Mutating a nanobody against a Legionella YCII-related protein

A lone histidine supplies the only aromatic ring in a lysine-rich patch of our target, a YCII-related domain-containing protein from Legionella. The binder is a nanobody of 119 residues. All structures and binding effects described here are inferred by computation, and none has been measured.

The target sequence is: MYEEFPFENYYAFLCSDNNDSIAKRKIAREAHVARLNHLKKEGRLLLAGPLLNPEHLDIPTGGLIIAQFNTLVEAKQWLHEEPYLKTNAYKKVDIHAFKNVFINSST

The starting nanobody is: QWQLVESGGGLVQAGGSLRLSCTASGFTFSDNALGWYRQTAGNEREWVAFILTSGSTNYADSVKGRFTISRDNAKNTVYLQMNSLKPEDTAVYYCATTEVVDGTASLYWGQGTPVTVSS

Residues are numbered sequentially along each chain, without an antibody numbering scheme. Every mutation is in the nanobody, whose three variable loops are CDR1, CDR2 and CDR3. Each mutant is built from the best design so far and compared with it. The starting design has no reliably modelled position on the target.

The first mutant combines Asn32→Leu in CDR1, Phe50→Gln in CDR2 and Thr104→Tyr in CDR3, and predicted binding is reduced. An amide becomes hydrophobic, a ring becomes an amide, and a small alcohol becomes a phenol. The mutant's placement is also uncertain, so contacts cannot say which change matters.

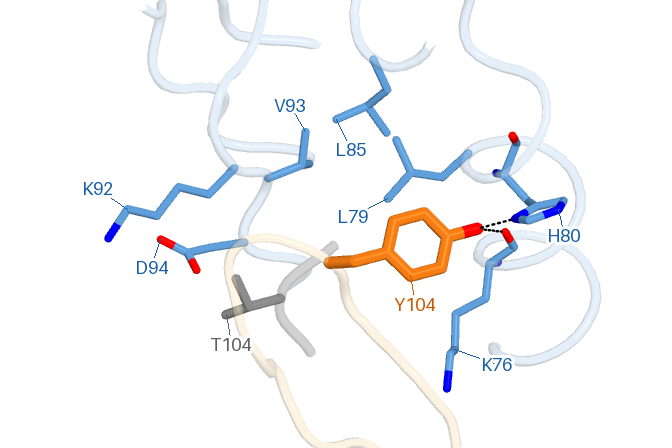
Thr104→Tyr is shown with the old side chain in gray, the new one in orange and target residues, including Lys92, Val93 and Asp94, in blue. Each close-up shows one of several predicted models, with close polar atoms joined by dashes; the text goes by what most predictions agree on, which may be fewer bonds.

Changing three CDR3 neighbours, Thr104→Trp, Ala105→Gly and Ser106→Asp, is predicted to be deleterious. The loop acquires a large ring, a more flexible backbone and a negative charge at once, without settling into a dependable binding mode.

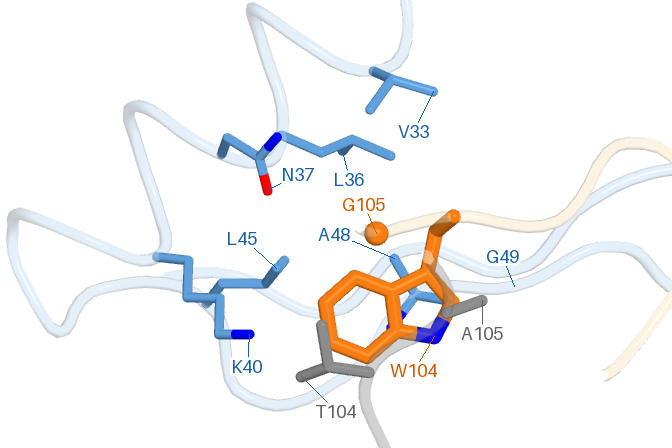
Thr104→Trp and Ala105→Gly appear near target Val33, Leu36 and Asn37, with the old binder overlaid on the new pose.

Ala105→Leu alone reduces predicted binding. Leucine offers more hydrophobic surface than alanine but needs more room, and the model is too uncertain to show whether CDR3 has that room.

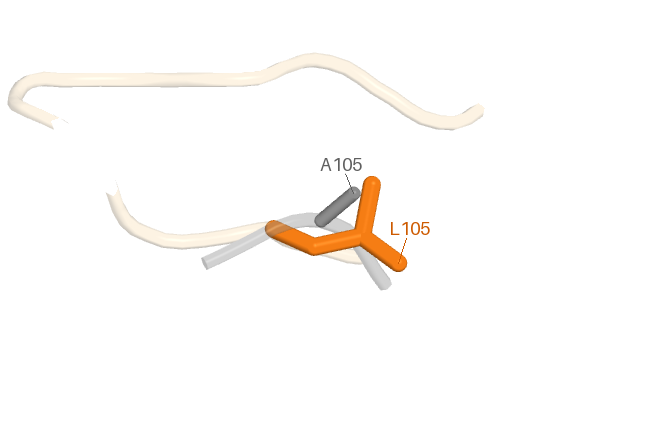
Ala105→Leu is shown with the old binder overlaid on the new pose and no target residue near enough to draw.

Ala105→Glu is predicted to be deleterious too. Since a hydrophobic and a charged replacement both fare poorly, this position may prefer a small side chain, although no trustworthy contacts back that inference.

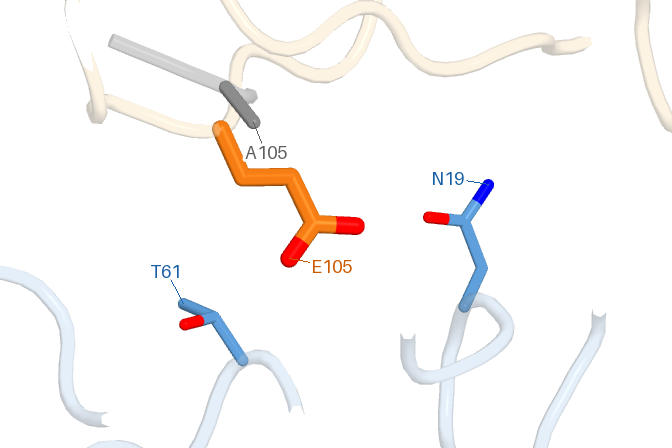
Ala105→Glu appears near target Asn19 and Thr61, with the old binder overlaid on the new pose.

With Thr98→Glu, near the start of CDR3, predicted binding is reduced. A compact, branched side chain gives way to a longer acid. The complex remains unresolved, but evidently adding negative charge is not enough to suit a target bearing many lysines.

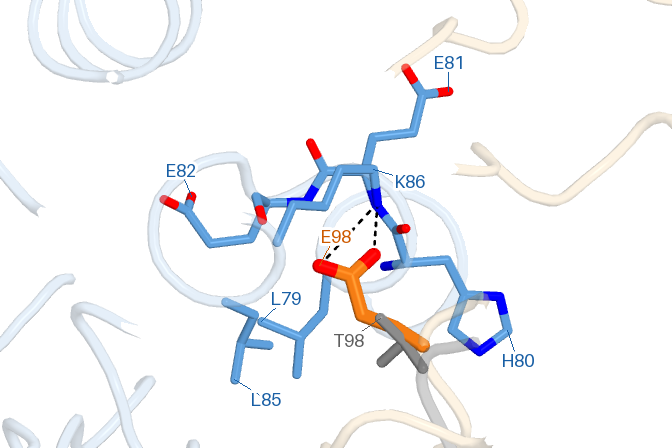
Thr98→Glu is shown with target His80, Glu81 and Lys86.

Pairing Asp31→Glu in CDR1 with Thr53→Lys in CDR2 leaves predicted binding essentially unchanged. One lengthens an acid and the other adds a positive charge. With no clear interface, two neutral effects cannot be told from two that cancel, and neither mutation is kept.

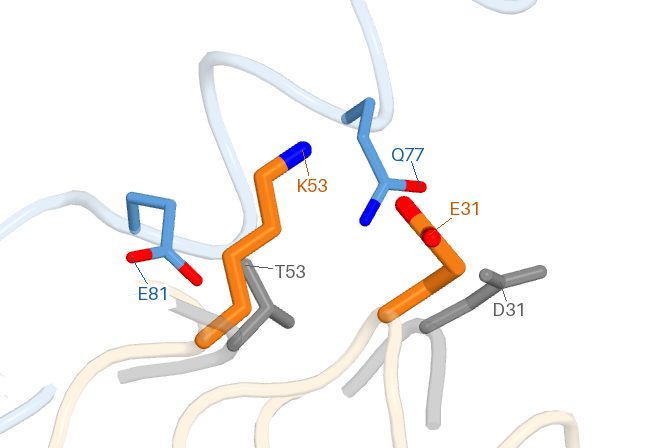
Asp31→Glu and Thr53→Lys are shown with target Gln77 and Glu81.

Phe50→Leu is predicted to be deleterious. This CDR2 position stays hydrophobic but loses its flat aromatic face. The ring may be useful, though there is no reliable structure in which to check.

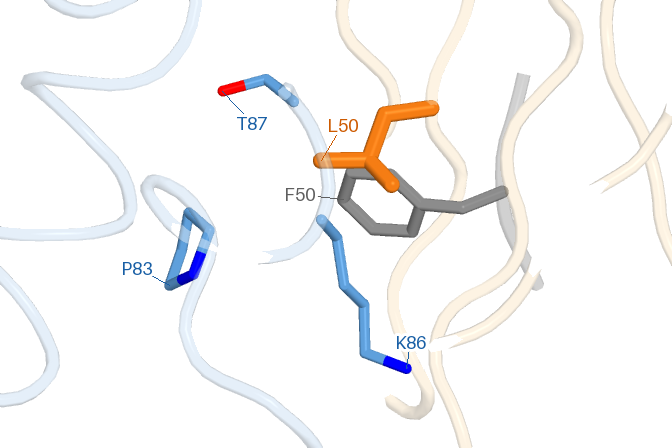
Phe50→Leu is shown with target Pro83, Lys86 and Thr87.

Nearby in CDR2, Leu52→Arg reduces predicted binding. A long, positively charged side chain replaces a hydrophobic one, again without interpretable contacts. The starting sequence remains the best design so far.

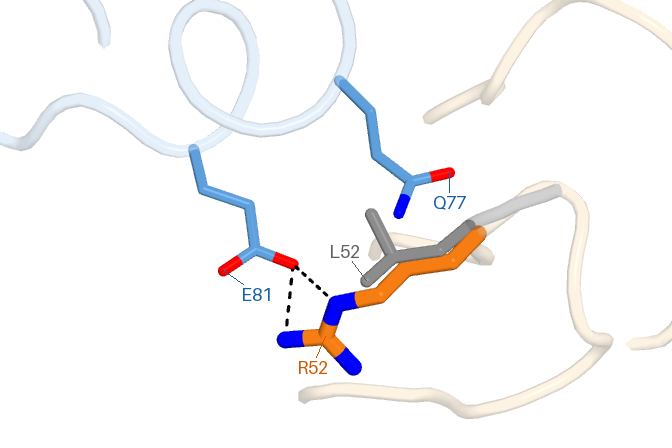
Leu52→Arg appears near target Gln77 and Glu81, with the old binder overlaid on the new pose.

For the CDR3 combination Gly103→Ala, Thr104→Tyr and Ser106→Asp, predicted binding is reduced. These mutations restrict the backbone while adding bulk and charge, and the poorly defined complex does not separate their effects.

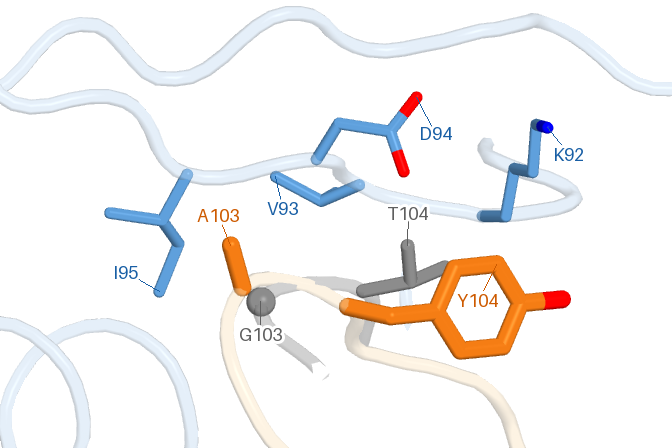
Gly103→Ala and Thr104→Tyr are shown with target Lys92, Val93, Asp94 and Ile95.

Ser106→Trp is predicted to be deleterious. Putting the largest side chain in place of one of the smallest could crowd CDR3, but this is conjecture while the nanobody's placement is unknown.

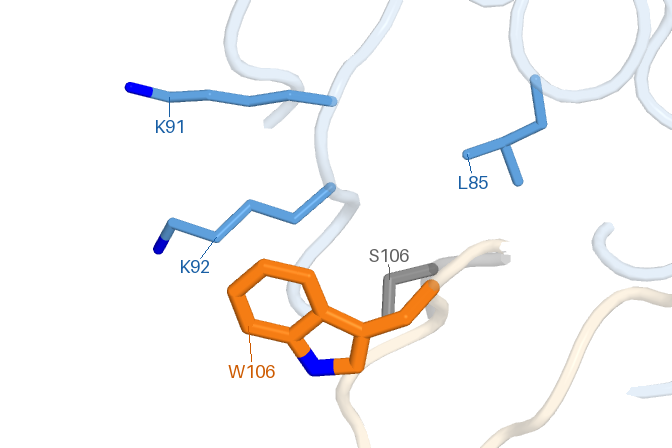
Ser106→Trp is shown with target Leu85, Lys91 and Lys92.

With Phe50→Tyr, predicted binding is greatly improved. The nanobody now takes up a well-defined position, with its Tyr50 lying against target Lys86. An aromatic ring suits lysine, whose charged tip sits on a long hydrocarbon stalk. Tyrosine adds only a hydroxyl, which may suit these polar surroundings, but no hydrogen bond from it to the target is evident, so the contacts do not fully explain the size of the gain. This mutant becomes the best design so far.

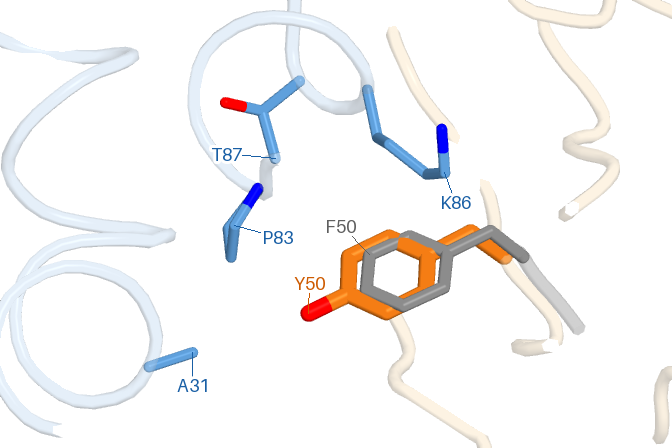
Phe50→Tyr is shown with target Ala31, Pro83, Lys86 and Thr87.

Adding Ala33→Asn in CDR1 and Gly103→Leu in CDR3 is predicted to be beneficial. Binder Asn33 keeps alanine's contact with target Lys86 and adds a hydrogen bond to target Glu81, a natural partner for an amide. Binder Leu103 preserves glycine's backbone hydrogen bond with target Ile95, while its new side chain meets the hydrophobic target Leu72.

Elsewhere, binder Glu44 and Asp102 gain hydrogen bonds with target Asn19 and Lys76 respectively, and binder Val100 reaches target His80. Binder Leu52 and Thr53 let go of target Glu81. Either mutation could account for the improvement, and both are carried forward with Tyr50.

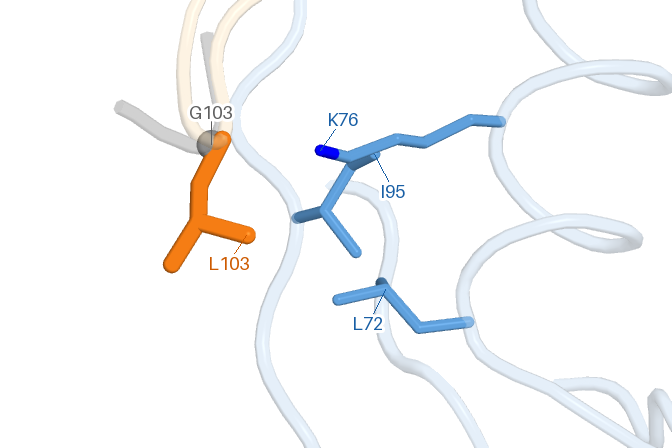
Gly103→Leu is shown with target Leu72, Lys76 and Ile95.

Together, Asn33→Val, Thr104→Arg and Ser106→Thr reduce predicted binding. Valine touches target Glu81 and Lys86, but its side chain cannot hydrogen-bond, and binder Thr53 takes over the bond to Glu81. Arginine converts threonine's hydrogen bond with target Asp94 into a salt bridge, while bringing positive charge close to target Lys92. Binder Thr106 rests against that lysine as serine does, and framework Trp109 loses contact with target Asn88. Losing the amide is one plausible cost, but nothing isolates it. All three mutations are discarded.

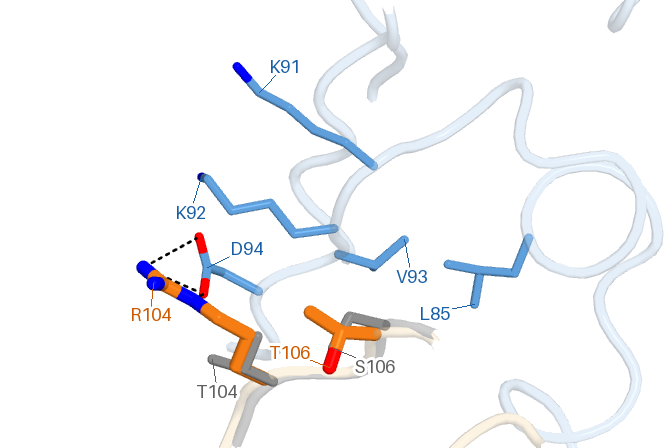
Thr104→Arg and Ser106→Thr are shown with target Lys91, Lys92 and Asp94.

The combination of Tyr50→Trp, Asp102→Glu and Thr104→Lys is predicted to be strongly deleterious. The larger ring still meets target Lys86, the backbone hydrogen bond from binder position 102 to target Lys76 survives, and binder Leu103 gains packing against target Ile95. Binder Lys104, however, gives up threonine's hydrogen bond to target Asp94 and its packing against target Lys92, only grazing target Val93 and Asp94. That is the clearest loss, though the bulkier tryptophan or longer acid may contribute. None is retained.

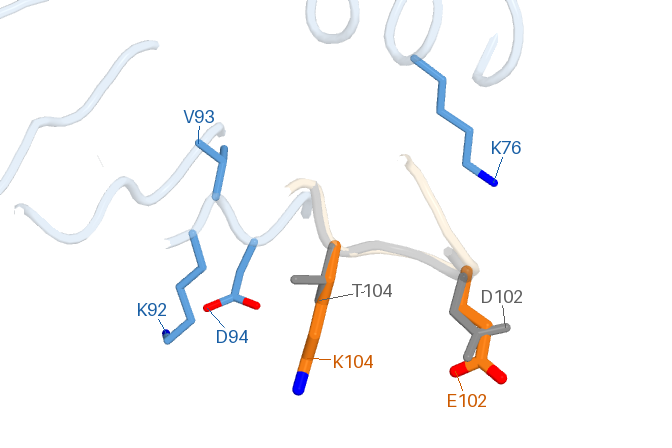
Thr104→Lys and Asp102→Glu are shown with target Lys76, Lys92, Val93 and Asp94.

With Val100→Tyr, Thr104→Ser and Leu107→Asp, all in CDR3, predicted binding is sharply reduced. In the best design so far, binder Val100 sits against target Lys76 and His80, binder Thr104 engages target Lys92 and Asp94, and binder Leu107 lies against target Asn88. The mutant can no longer be placed reliably at all. Enlarging one packing residue, trimming another and charging the third may disrupt the loop's fit, but the blame cannot be divided. The mutant is set aside.

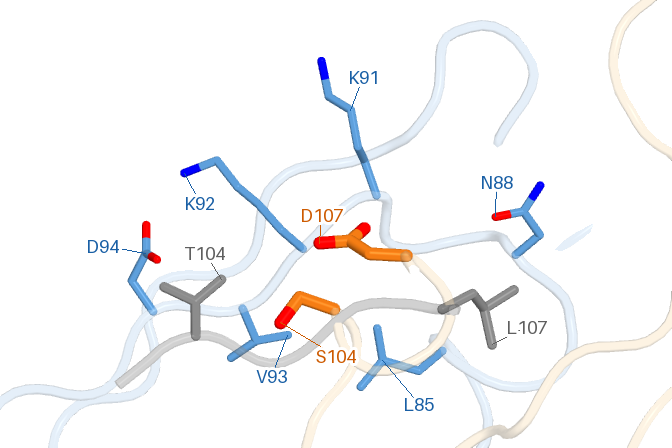
Thr104→Ser and Leu107→Asp appear near target Asn88, Lys92 and Asp94, with the mutant overlaid on the earlier design's pose.

Combining Asn32→Gln, Leu52→Glu and Thr104→Arg improves predicted binding. The longer amide of binder Gln32 maintains the hydrogen bond to target His80. Binder position 52 goes from brushing target Lys86 to having no persistent contact, so a water-friendly glutamate may be comfortable there. Binder Arg104 again forms a salt bridge with target Asp94 and lies against target Lys92 despite their like charges. Binder Leu103 adds packing with target Ile95, while framework Glu44 loses a salt bridge to target Lys24. Because arginine appears in both a beneficial and a deleterious combination, it cannot take the credit alone. All three mutations are kept.

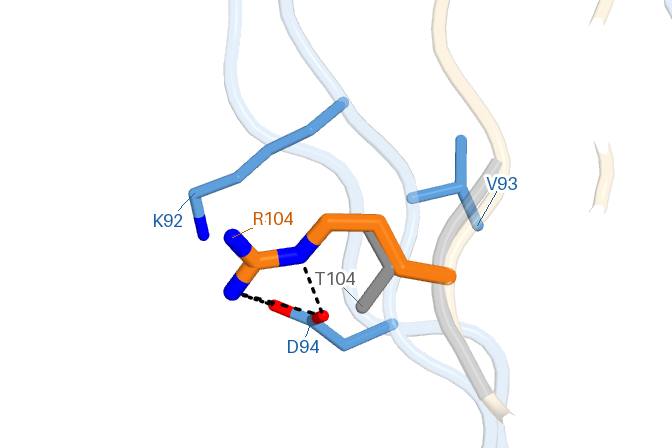
Thr104→Arg is shown with target Lys92, Val93 and Asp94.

This mutant is the best design overall, with a confidently modelled interface and predicted binding far better than at the start. It carries Asn32→Gln, Ala33→Asn, Phe50→Tyr, Leu52→Glu, Gly103→Leu and Thr104→Arg.

Its sequence is: QWQLVESGGGLVQAGGSLRLSCTASGFTFSDQNLGWYRQTAGNEREWVAYIETSGSTNYADSVKGRFTISRDNAKNTVYLQMNSLKPEDTAVYYCATTEVVDLRASLYWGQGTPVTVSS

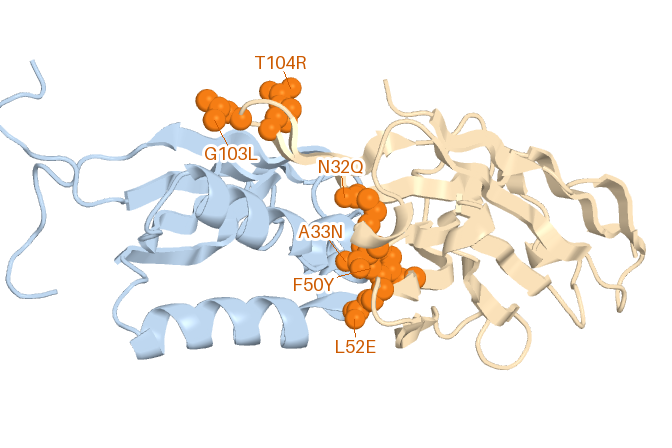
The final complex shows the target in pale blue and the nanobody in pale orange, with mutated side chains as orange spheres.

For this target, the predictions favor tyrosine at binder position 50 against target Lys86, the only gain traced to a single mutation. They also favor designs with amides at binder positions 32 and 33, hydrogen-bonded to target His80 and Glu81. In CDR3, the backbones of Leu103 and Ala105 pair with the target strand at Ile95 and Val93, while their hydrophobic side chains meet target Leu72 and Leu79. At binder position 104, threonine or arginine can engage target Asp94. Binder Thr98, Val100 and Leu107 supply uncharged packing around target His80 and Asn88. The framework contributes too, notably Trp47 against target Ile27, Lys86 and Thr87, and Trp109 against target Asn88.

The predictions disfavor binder Leu50, Arg52, Glu98, Trp106 and either leucine or glutamate at position 105, at least in the starting background. They also argue for caution in altering several contact residues together, since both of the largest predicted losses come from such combinations.